The target is a bacterial VapC family toxin from a type II toxin-antitoxin system: MRILLDTHIVLWALADSPRLSARAREVLTDPANDCWVSSGSVWEIVIKVALGKHHLGFPLAQLEAAIAEAGFQSLDVTMRHALAVEYVKTPHADPFDRLLLAQCEVETLRLLTTDKSLSQLHVALAC

The starting binder is a nanobody of 113 residues: EVQLVESGGGVVQPGGSLRLSCVASRITVSDRDMAWYRQTPGNQRDWLATILESGSTIYADSVKGRFTVSRDNAKNTVYLQMNSLRPEDTALYYCRDFDDNYWGQGTLVTVSS

Co-folded model of the target and the binder:
Amino acid sequence: MRILLDTHIVLWALADSPRLSARAREVLTDPANDCWVSSGSVWEIVIKVALGKHHLGFPLAQLEAAIAEAGFQSLDVTMRHALAVEYVKTPHADPFDRLLLAQCEVETLRLLTTDKSLSQLHVALAC
Amino acid sequence: EVQLVESGGGVVQPGGSLRLSCVASRITVSDRDMAWYRQTPGNQRDWLATILESGSTIYADSVKGRFTVSRDNAKNTVYLQMNSLRPEDTALYYCRDFDDNYWGQGTLVTVSS
């Protein structure tokens, strides 16, 4: 299955956080799954770290290498992804979540998320 | 006043091993992400390894497979086990509390024949 990780899932996976559910760990470690990290999530992480709202336990310069070492693939945000946000049907989701949903639509990915407001969408994998 | 005190530095031959200790006061090391850095004269401090609050460990590529970070919660101490030491590992080694950005004073490691 081709899976896009929401930003909190990325953070918790890289930190080996107890907040990462058993279901999420099962999805992330299944060799049949192809897990992707959006550069939009990377940008959100950079913002949160700069504001002092999160820390990574390693320098931001190591983030790309950490993503690759975890076995995740990188997904760039394209002009097509950005324009597709217009058609995302969750107007109350924050801009980063709406971008991820647009990328899932364009790239035919499922979104792994703990957000209950998103988990009801056909594209979402609840965890 | 948080204090991090590094020790265990010294002179060792190439291929040798050394274990560094970082004893913390006024913080609990198991509640923090604790890191090791090193610095050579005229350069920035280089990150080496972190032991996360969860107990999981992360390493820079330059030391992966040779260095191991660990902790002893009863002694409130973080360790860096350094194996297969090379002359380029010669540096001043620092312990860091990543959560609140506290640093120790450093312990010198010299790898020389």

The site comprises the target's Leu14, Ala15, Gln62, Ala66 and Glu69, in helices, and Asp16, Pro18, His55, Gly57, Phe58 and Pro59, in loops. All structures and effects on binding described here are computed by a structure prediction model, and none is measured in a laboratory. Nanobody residues are numbered sequentially along the chain. Each mutant is made from, and compared with, the best design so far, called the incumbent. At first this is the starting nanobody, which the model cannot place reliably on the target.

The first mutant changes phenylalanine 98 to histidine in CDR3, where the old residue has no dependable contacts. It is predicted to bind worse. Its placement is also uncertain, so no particular interaction explains the decline.

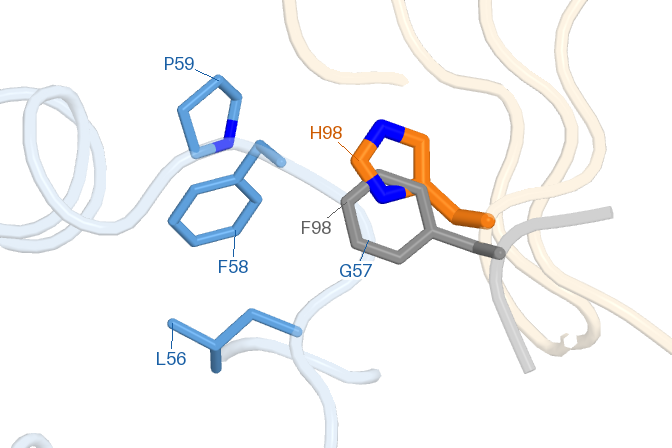
Phenylalanine 98 to histidine is shown with target residues Leu56 to Pro59, with the old side chain gray, the new one orange and the target's residues blue. Each close-up shows one of several predicted models, with close polar atoms joined by dashes; some don't hold up in repeat predictions, and the text doesn't count them.

In CDR2, whose partners are likewise unknown, the next edit is threonine 50 to leucine. Computed binding goes down. A small polar side chain has become a larger nonpolar one, but without a trustworthy pose the cause stays open.

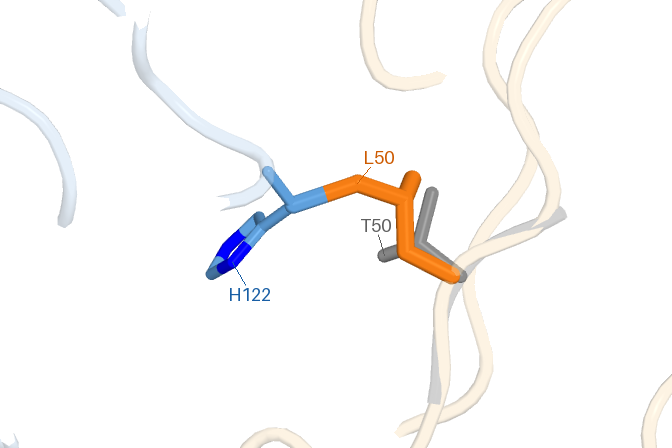
Threonine 50 to leucine is shown with the target's His122, the old binder being laid onto the new pose.

Isoleucine 58 to methionine alters another CDR2 residue with no established contacts. The edit is predicted to be tolerated, and the incumbent stays. The methionine lies against the target's Phe58, a reasonable partner for a flexible nonpolar chain, though the contact brings no clear gain.

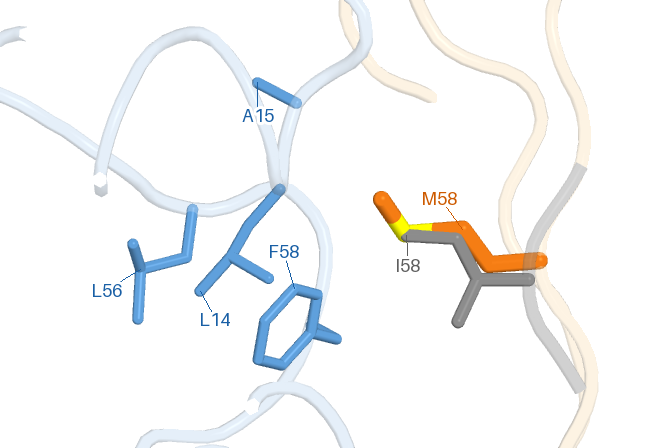
Isoleucine 58 to methionine is shown with the target's Leu14, Ala15, Leu56 and Phe58.

Leucine 52, also in CDR2 and without known partners, is next changed to phenylalanine. Predicted binding is much stronger, and this mutant becomes the incumbent. The ring rests on the target's Ala15, Gly57 and Phe58. Alanine and glycine leave room for a broad, flat side chain and Phe58 offers an aromatic partner, so the ring probably anchors the nanobody by covering this patch.

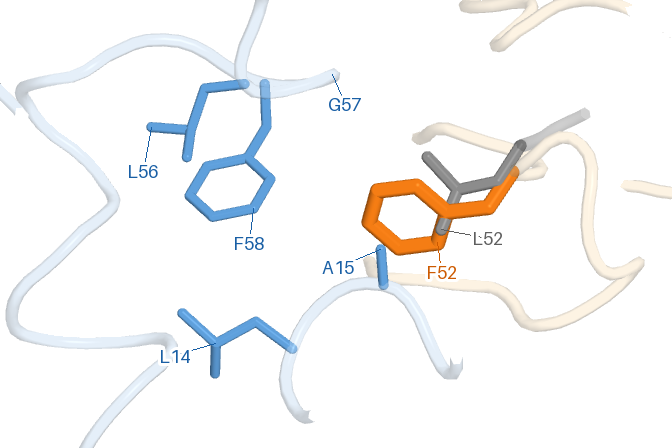
Leucine 52 to phenylalanine is shown with the target's Leu14, Ala15, Leu56, Gly57 and Phe58.

A double mutant combines aspartate 33 to asparagine, in CDR1, with phenylalanine 52 to lysine. The aspartate touches the target's Gly57, and the phenylalanine covers the patch just described. The pair is predicted to be severely damaging. The model no longer finds a reliable pose. Putting a charge in place of the ring is a plausible cause, although the two edits cannot be separated.

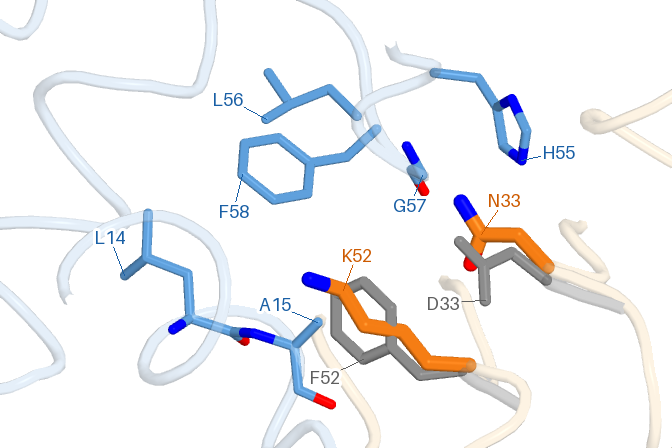
Phenylalanine 52 to lysine and aspartate 33 to asparagine are laid onto the earlier pose, with the target's Leu14, Ala15 and His55 to Phe58.

Another mutant pairs aspartate 33 to glutamate with serine 56 to arginine. Asp33 sits against the target's Gly57, while Ser56, in CDR2, touches and hydrogen bonds to the target's Asp16. Computed binding falls sharply. Glu33 still reaches Gly57. Arg56 remains against Asp16 but bonds to the backbone of the target's Leu14 instead, forming no salt bridge despite the opposite charge nearby. Either longer side chain may fit poorly.

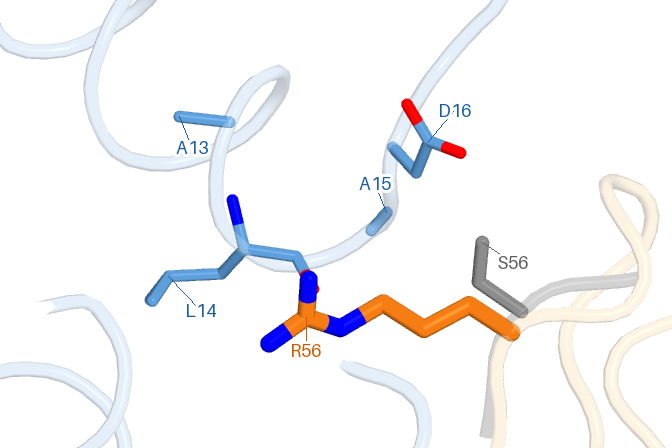
Serine 56 to arginine is shown with target residues Ala13 to Asp16.

Serine 54 to threonine adds a methyl group to a CDR2 residue that touches the target's Asp16 and hydrogen bonds to the backbone of Ala15 and Asp16. This mutant is predicted to bind much worse. The threonine only grazes Asp16 and makes neither bond, and a new hydrogen bond from the binder's Asp33 to the target's His55 does not compensate. The branch probably prevents the hydroxyl from approaching the backbone closely enough.

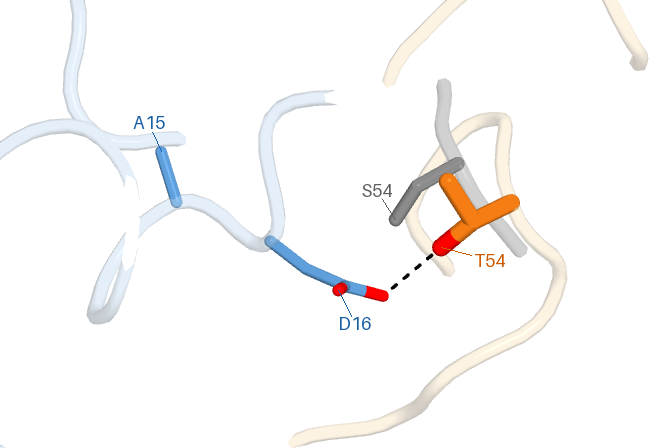
Serine 54 to threonine is shown with the target's Ala15 and Asp16.

Phenylalanine 98 to tryptophan enlarges a ring that now lies on the target's Gly57 and Phe58. Predicted binding is essentially unchanged, so the edit is not kept. Tryptophan extends the contact to His55 and Pro59, but the binder's Ser56 loses its hydrogen bond to the target's Asp16. The gain and the loss may cancel.

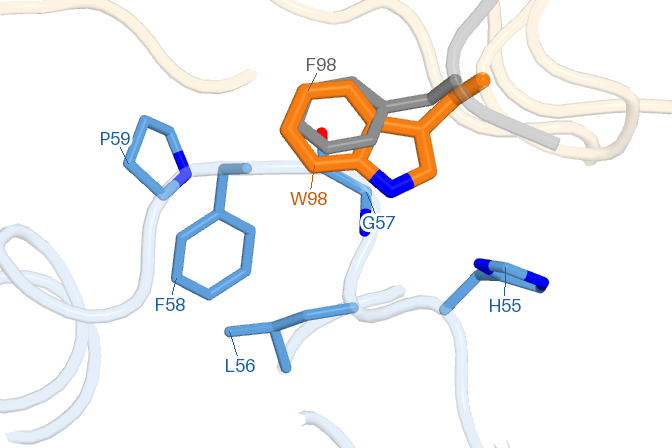
Phenylalanine 98 to tryptophan is shown with target residues His55 to Pro59.

Next door in CDR3, aspartate 99 to threonine replaces a residue that contacts and hydrogen bonds to the target's His55. Computed binding stays about level, and the incumbent stands. Thr99 bonds to His55 through its own backbone, which suggests that a negative charge is dispensable here.

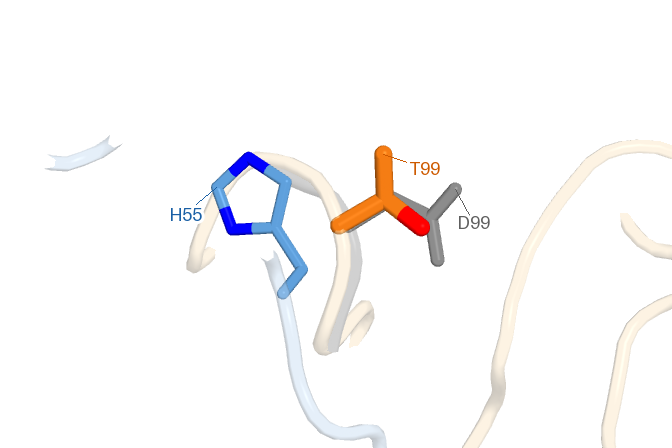
Aspartate 99 to threonine is shown with the target's His55.

Threonine 50 to asparagine alters a residue that now rests on the target's Gly57 and hydrogen bonds to its backbone. The edit is predicted to weaken binding greatly. The pose becomes unreliable. Asparagine can also form hydrogen bonds, but its amide extends farther than threonine's hydroxyl and probably cannot reproduce the fit.

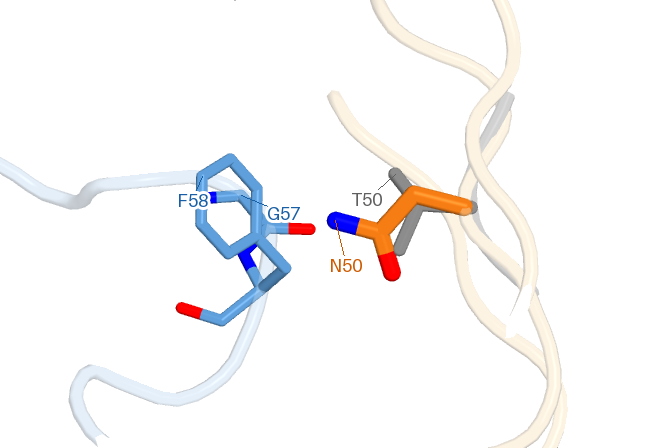
Threonine 50 to asparagine is laid onto the earlier pose, with the target's Gly57 and Phe58.

Two CDR3 edits now come together, phenylalanine 98 to threonine and aspartate 99 to asparagine. The old ring lies on the target's Gly57 and Phe58, and the aspartate bonds to His55. The mutant is predicted to bind better and takes over as incumbent, with Phe52 retained. Thr98 touches Gly57 and hydrogen bonds to His55, Asn99 lies against His55, and the binder's Asp33 gains a bond to the same histidine. This cluster of polar partners probably suits the imidazole ring, though neither edit can be credited alone.

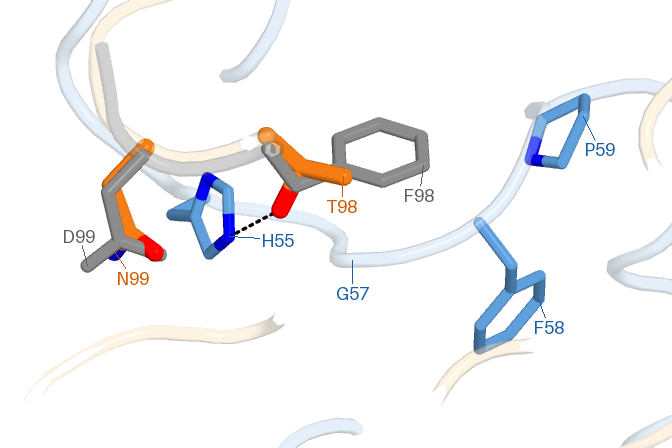
Phenylalanine 98 to threonine and aspartate 99 to asparagine are shown with the target's His55, Gly57, Phe58 and Pro59.

The following mutant carries aspartate 33 to threonine and serine 54 to proline. Asp33 bonds to the target's His55 and touches Gly57, while Ser54 bonds to the backbone of Ala15 and Asp16. Predicted binding is far weaker. Thr33 scarcely reaches its partners, and Pro54 lies against Asp16 with no hydroxyl to offer. The binder's Ser56 also leaves Asp16 for the backbone of Ala15. Hydrogen bonds are lost at both edited positions, and either loss could contribute.

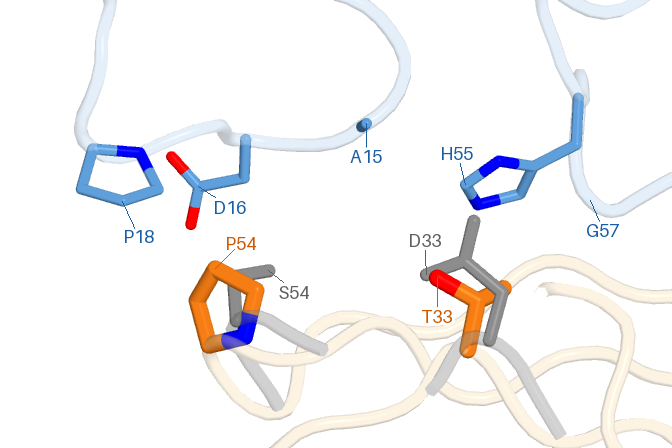
Serine 54 to proline and aspartate 33 to threonine are shown with the target's Ala15, Asp16, Pro18, His55 and Gly57.

Phenylalanine 52 to leucine restores the starting residue where the ring contacts the target's Ala15 and Phe58. Computed binding drops steeply. Leucine touches only Ala15. The binder's Ser54 trades its two backbone bonds for one to the Asp16 side chain, and Ser56 no longer rests on Asp16. The ring therefore seems both to cover the patch and to hold the rest of CDR2 in position.

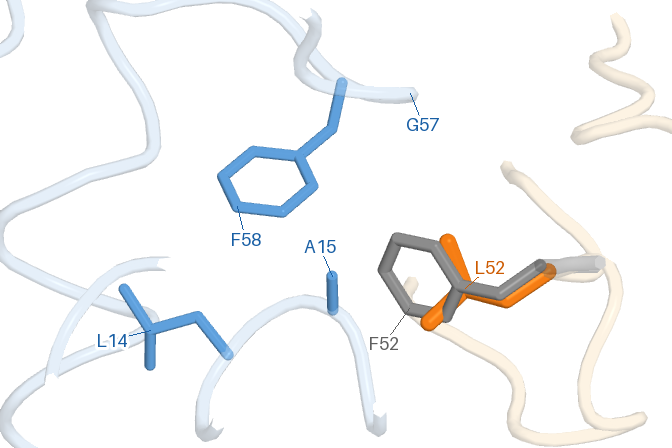
Phenylalanine 52 to leucine is shown with the target's Leu14, Ala15, Gly57 and Phe58.

Threonine 50 to leucine returns in the present incumbent, where the threonine touches the target's Gly57 and bonds to its backbone. The edit is predicted to weaken binding. Leucine contacts Gly57 and Phe58 but cannot make that bond. The binder's Asp33 also slips off Gly57, and Ser54 and Ser56 each lose a contact with Asp16. Taken with the asparagine mutant, this suggests that the position needs a compact hydroxyl side chain.

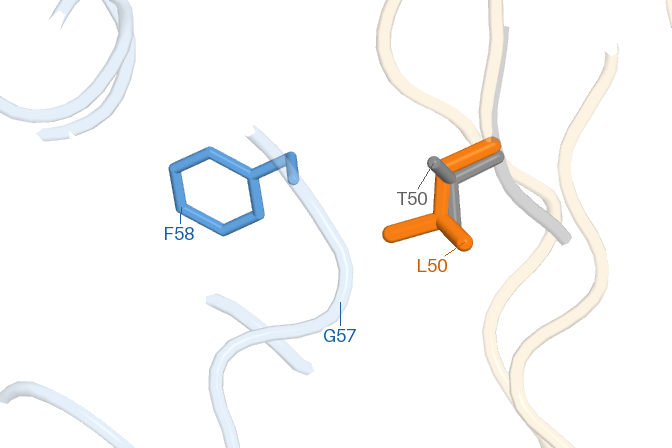
Threonine 50 to leucine is shown with the target's Gly57 and Phe58.

Aspartate 33 to serine shortens the residue that bonds to the target's His55 and touches Gly57. This mutant is predicted to bind worse. Serine just brushes Gly57, and the binder's Thr98 loses its bond to His55 as Asn99 gains one. Aspartate's reach, and perhaps its charge, appears to help organize the contacts around the histidine.

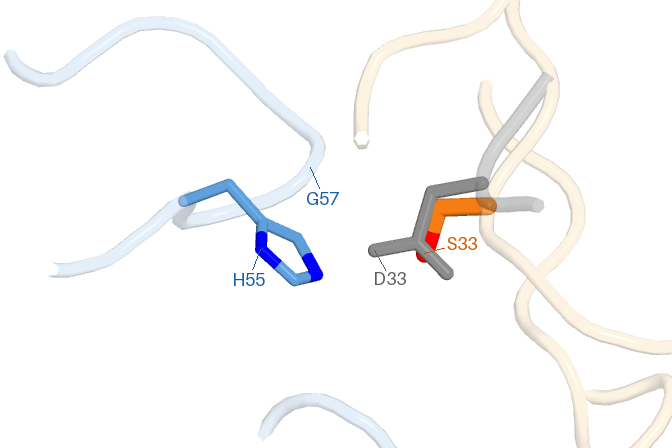
Aspartate 33 to serine is shown with the target's His55 and Gly57.

Serine 54 to lysine puts a long, charged chain in place of the residue bonded to the target's backbone at Ala15 and Asp16. It is predicted to be highly damaging. Lysine lies along Asp16 and Pro18 without those bonds and comes near the target's Arg25, while the binder's Asp33 loses touch with Gly57. Repulsion from the arginine may add to the cost, but the missing backbone bonds are the feature shared with threonine and proline at this position.

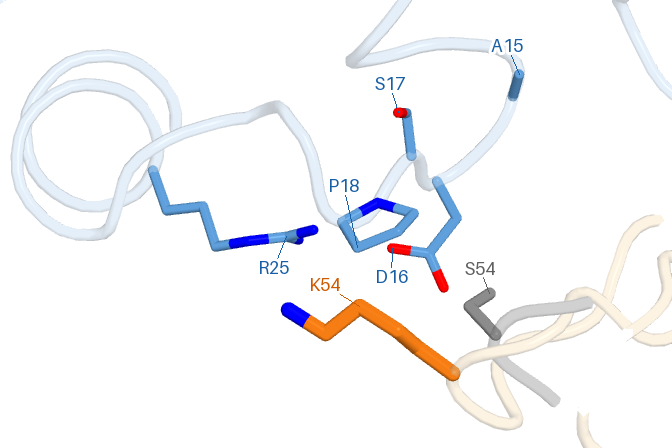
Serine 54 to lysine is shown with target residues Ala15 to Pro18 and Arg25.

Serine 54 to asparagine is then combined with threonine 98 to valine. The serine bonds to the target's backbone at Ala15 and Asp16, and the threonine bonds to His55 and touches Gly57. Predicted binding is much weaker. No dependable pose remains. Each edit removes a bonding hydroxyl, which could account for the result, but their shares are unknown.

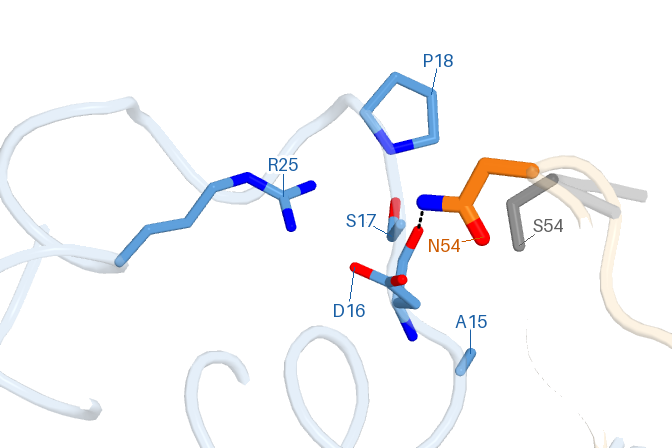
Serine 54 to asparagine is shown with target residues Ala15 to Pro18 and Arg25.

Isoleucine 58 to glutamate changes the binder residue that rests against the target's Phe58. Computed binding goes down a long way. The model again cannot settle on a placement. Since methionine is tolerated here in the starting design, the likely problem is the cost of burying a carboxylate against a nonpolar ring.

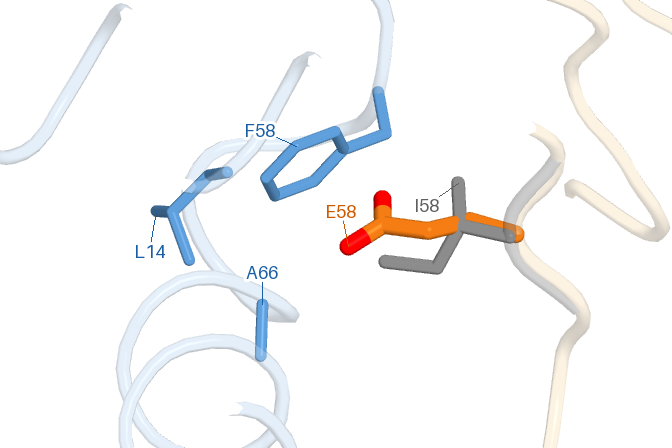
Isoleucine 58 to glutamate is laid onto the earlier pose, with the target's Leu14, Phe58 and Ala66.

The best design overall carries leucine 52 to phenylalanine, phenylalanine 98 to threonine and aspartate 99 to asparagine. It is predicted to bind much better than the starting nanobody, and its interface is modelled with confidence.

Its sequence is: EVQLVESGGGVVQPGGSLRLSCVASRITVSDRDMAWYRQTPGNQRDWLATIFESGSTIYADSVKGRFTVSRDNAKNTVYLQMNSLRPEDTALYYCRDTNDNYWGQGTLVTVSS

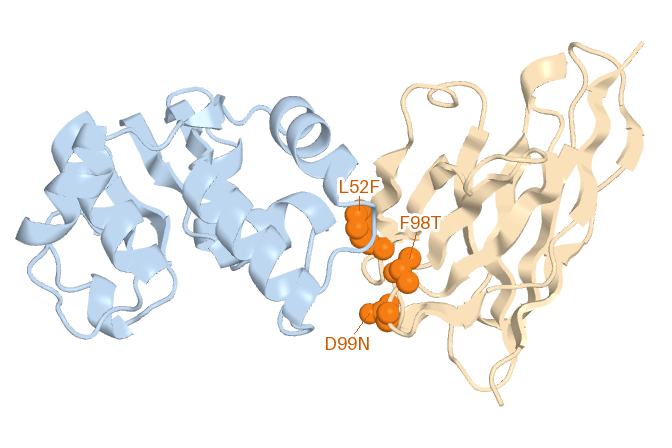
The whole final complex is shown with the target pale blue, the binder pale orange and the side chains that differ from the start as orange spheres.

Against this target, the predictions favor nonpolar cover for Ala15 and Phe58, supplied by an aromatic ring at binder position 52 and a hydrophobic side chain at 58. Beside these they favor compact hydroxyl residues: Thr50 for the target's Gly57 backbone, Ser54 for the backbone of Ala15 and Asp16, and, less certainly, Ser56 for the Asp16 side chain. The target's His55 is best served by the polar group of Asp33, Thr98 and Asn99. In the framework, Trp47 lies on the target's Phe58, Pro59 and Gln62, and Lys64 forms a salt bridge with Glu69, although no mutant tests either.

The predictions argue against charged side chains facing the nonpolar patch, a smaller residue at binder position 52 or 33, and anything bulkier than threonine at 50 or serine at 54. Where the target presents its backbone, even one added methyl group can cost much of the predicted binding.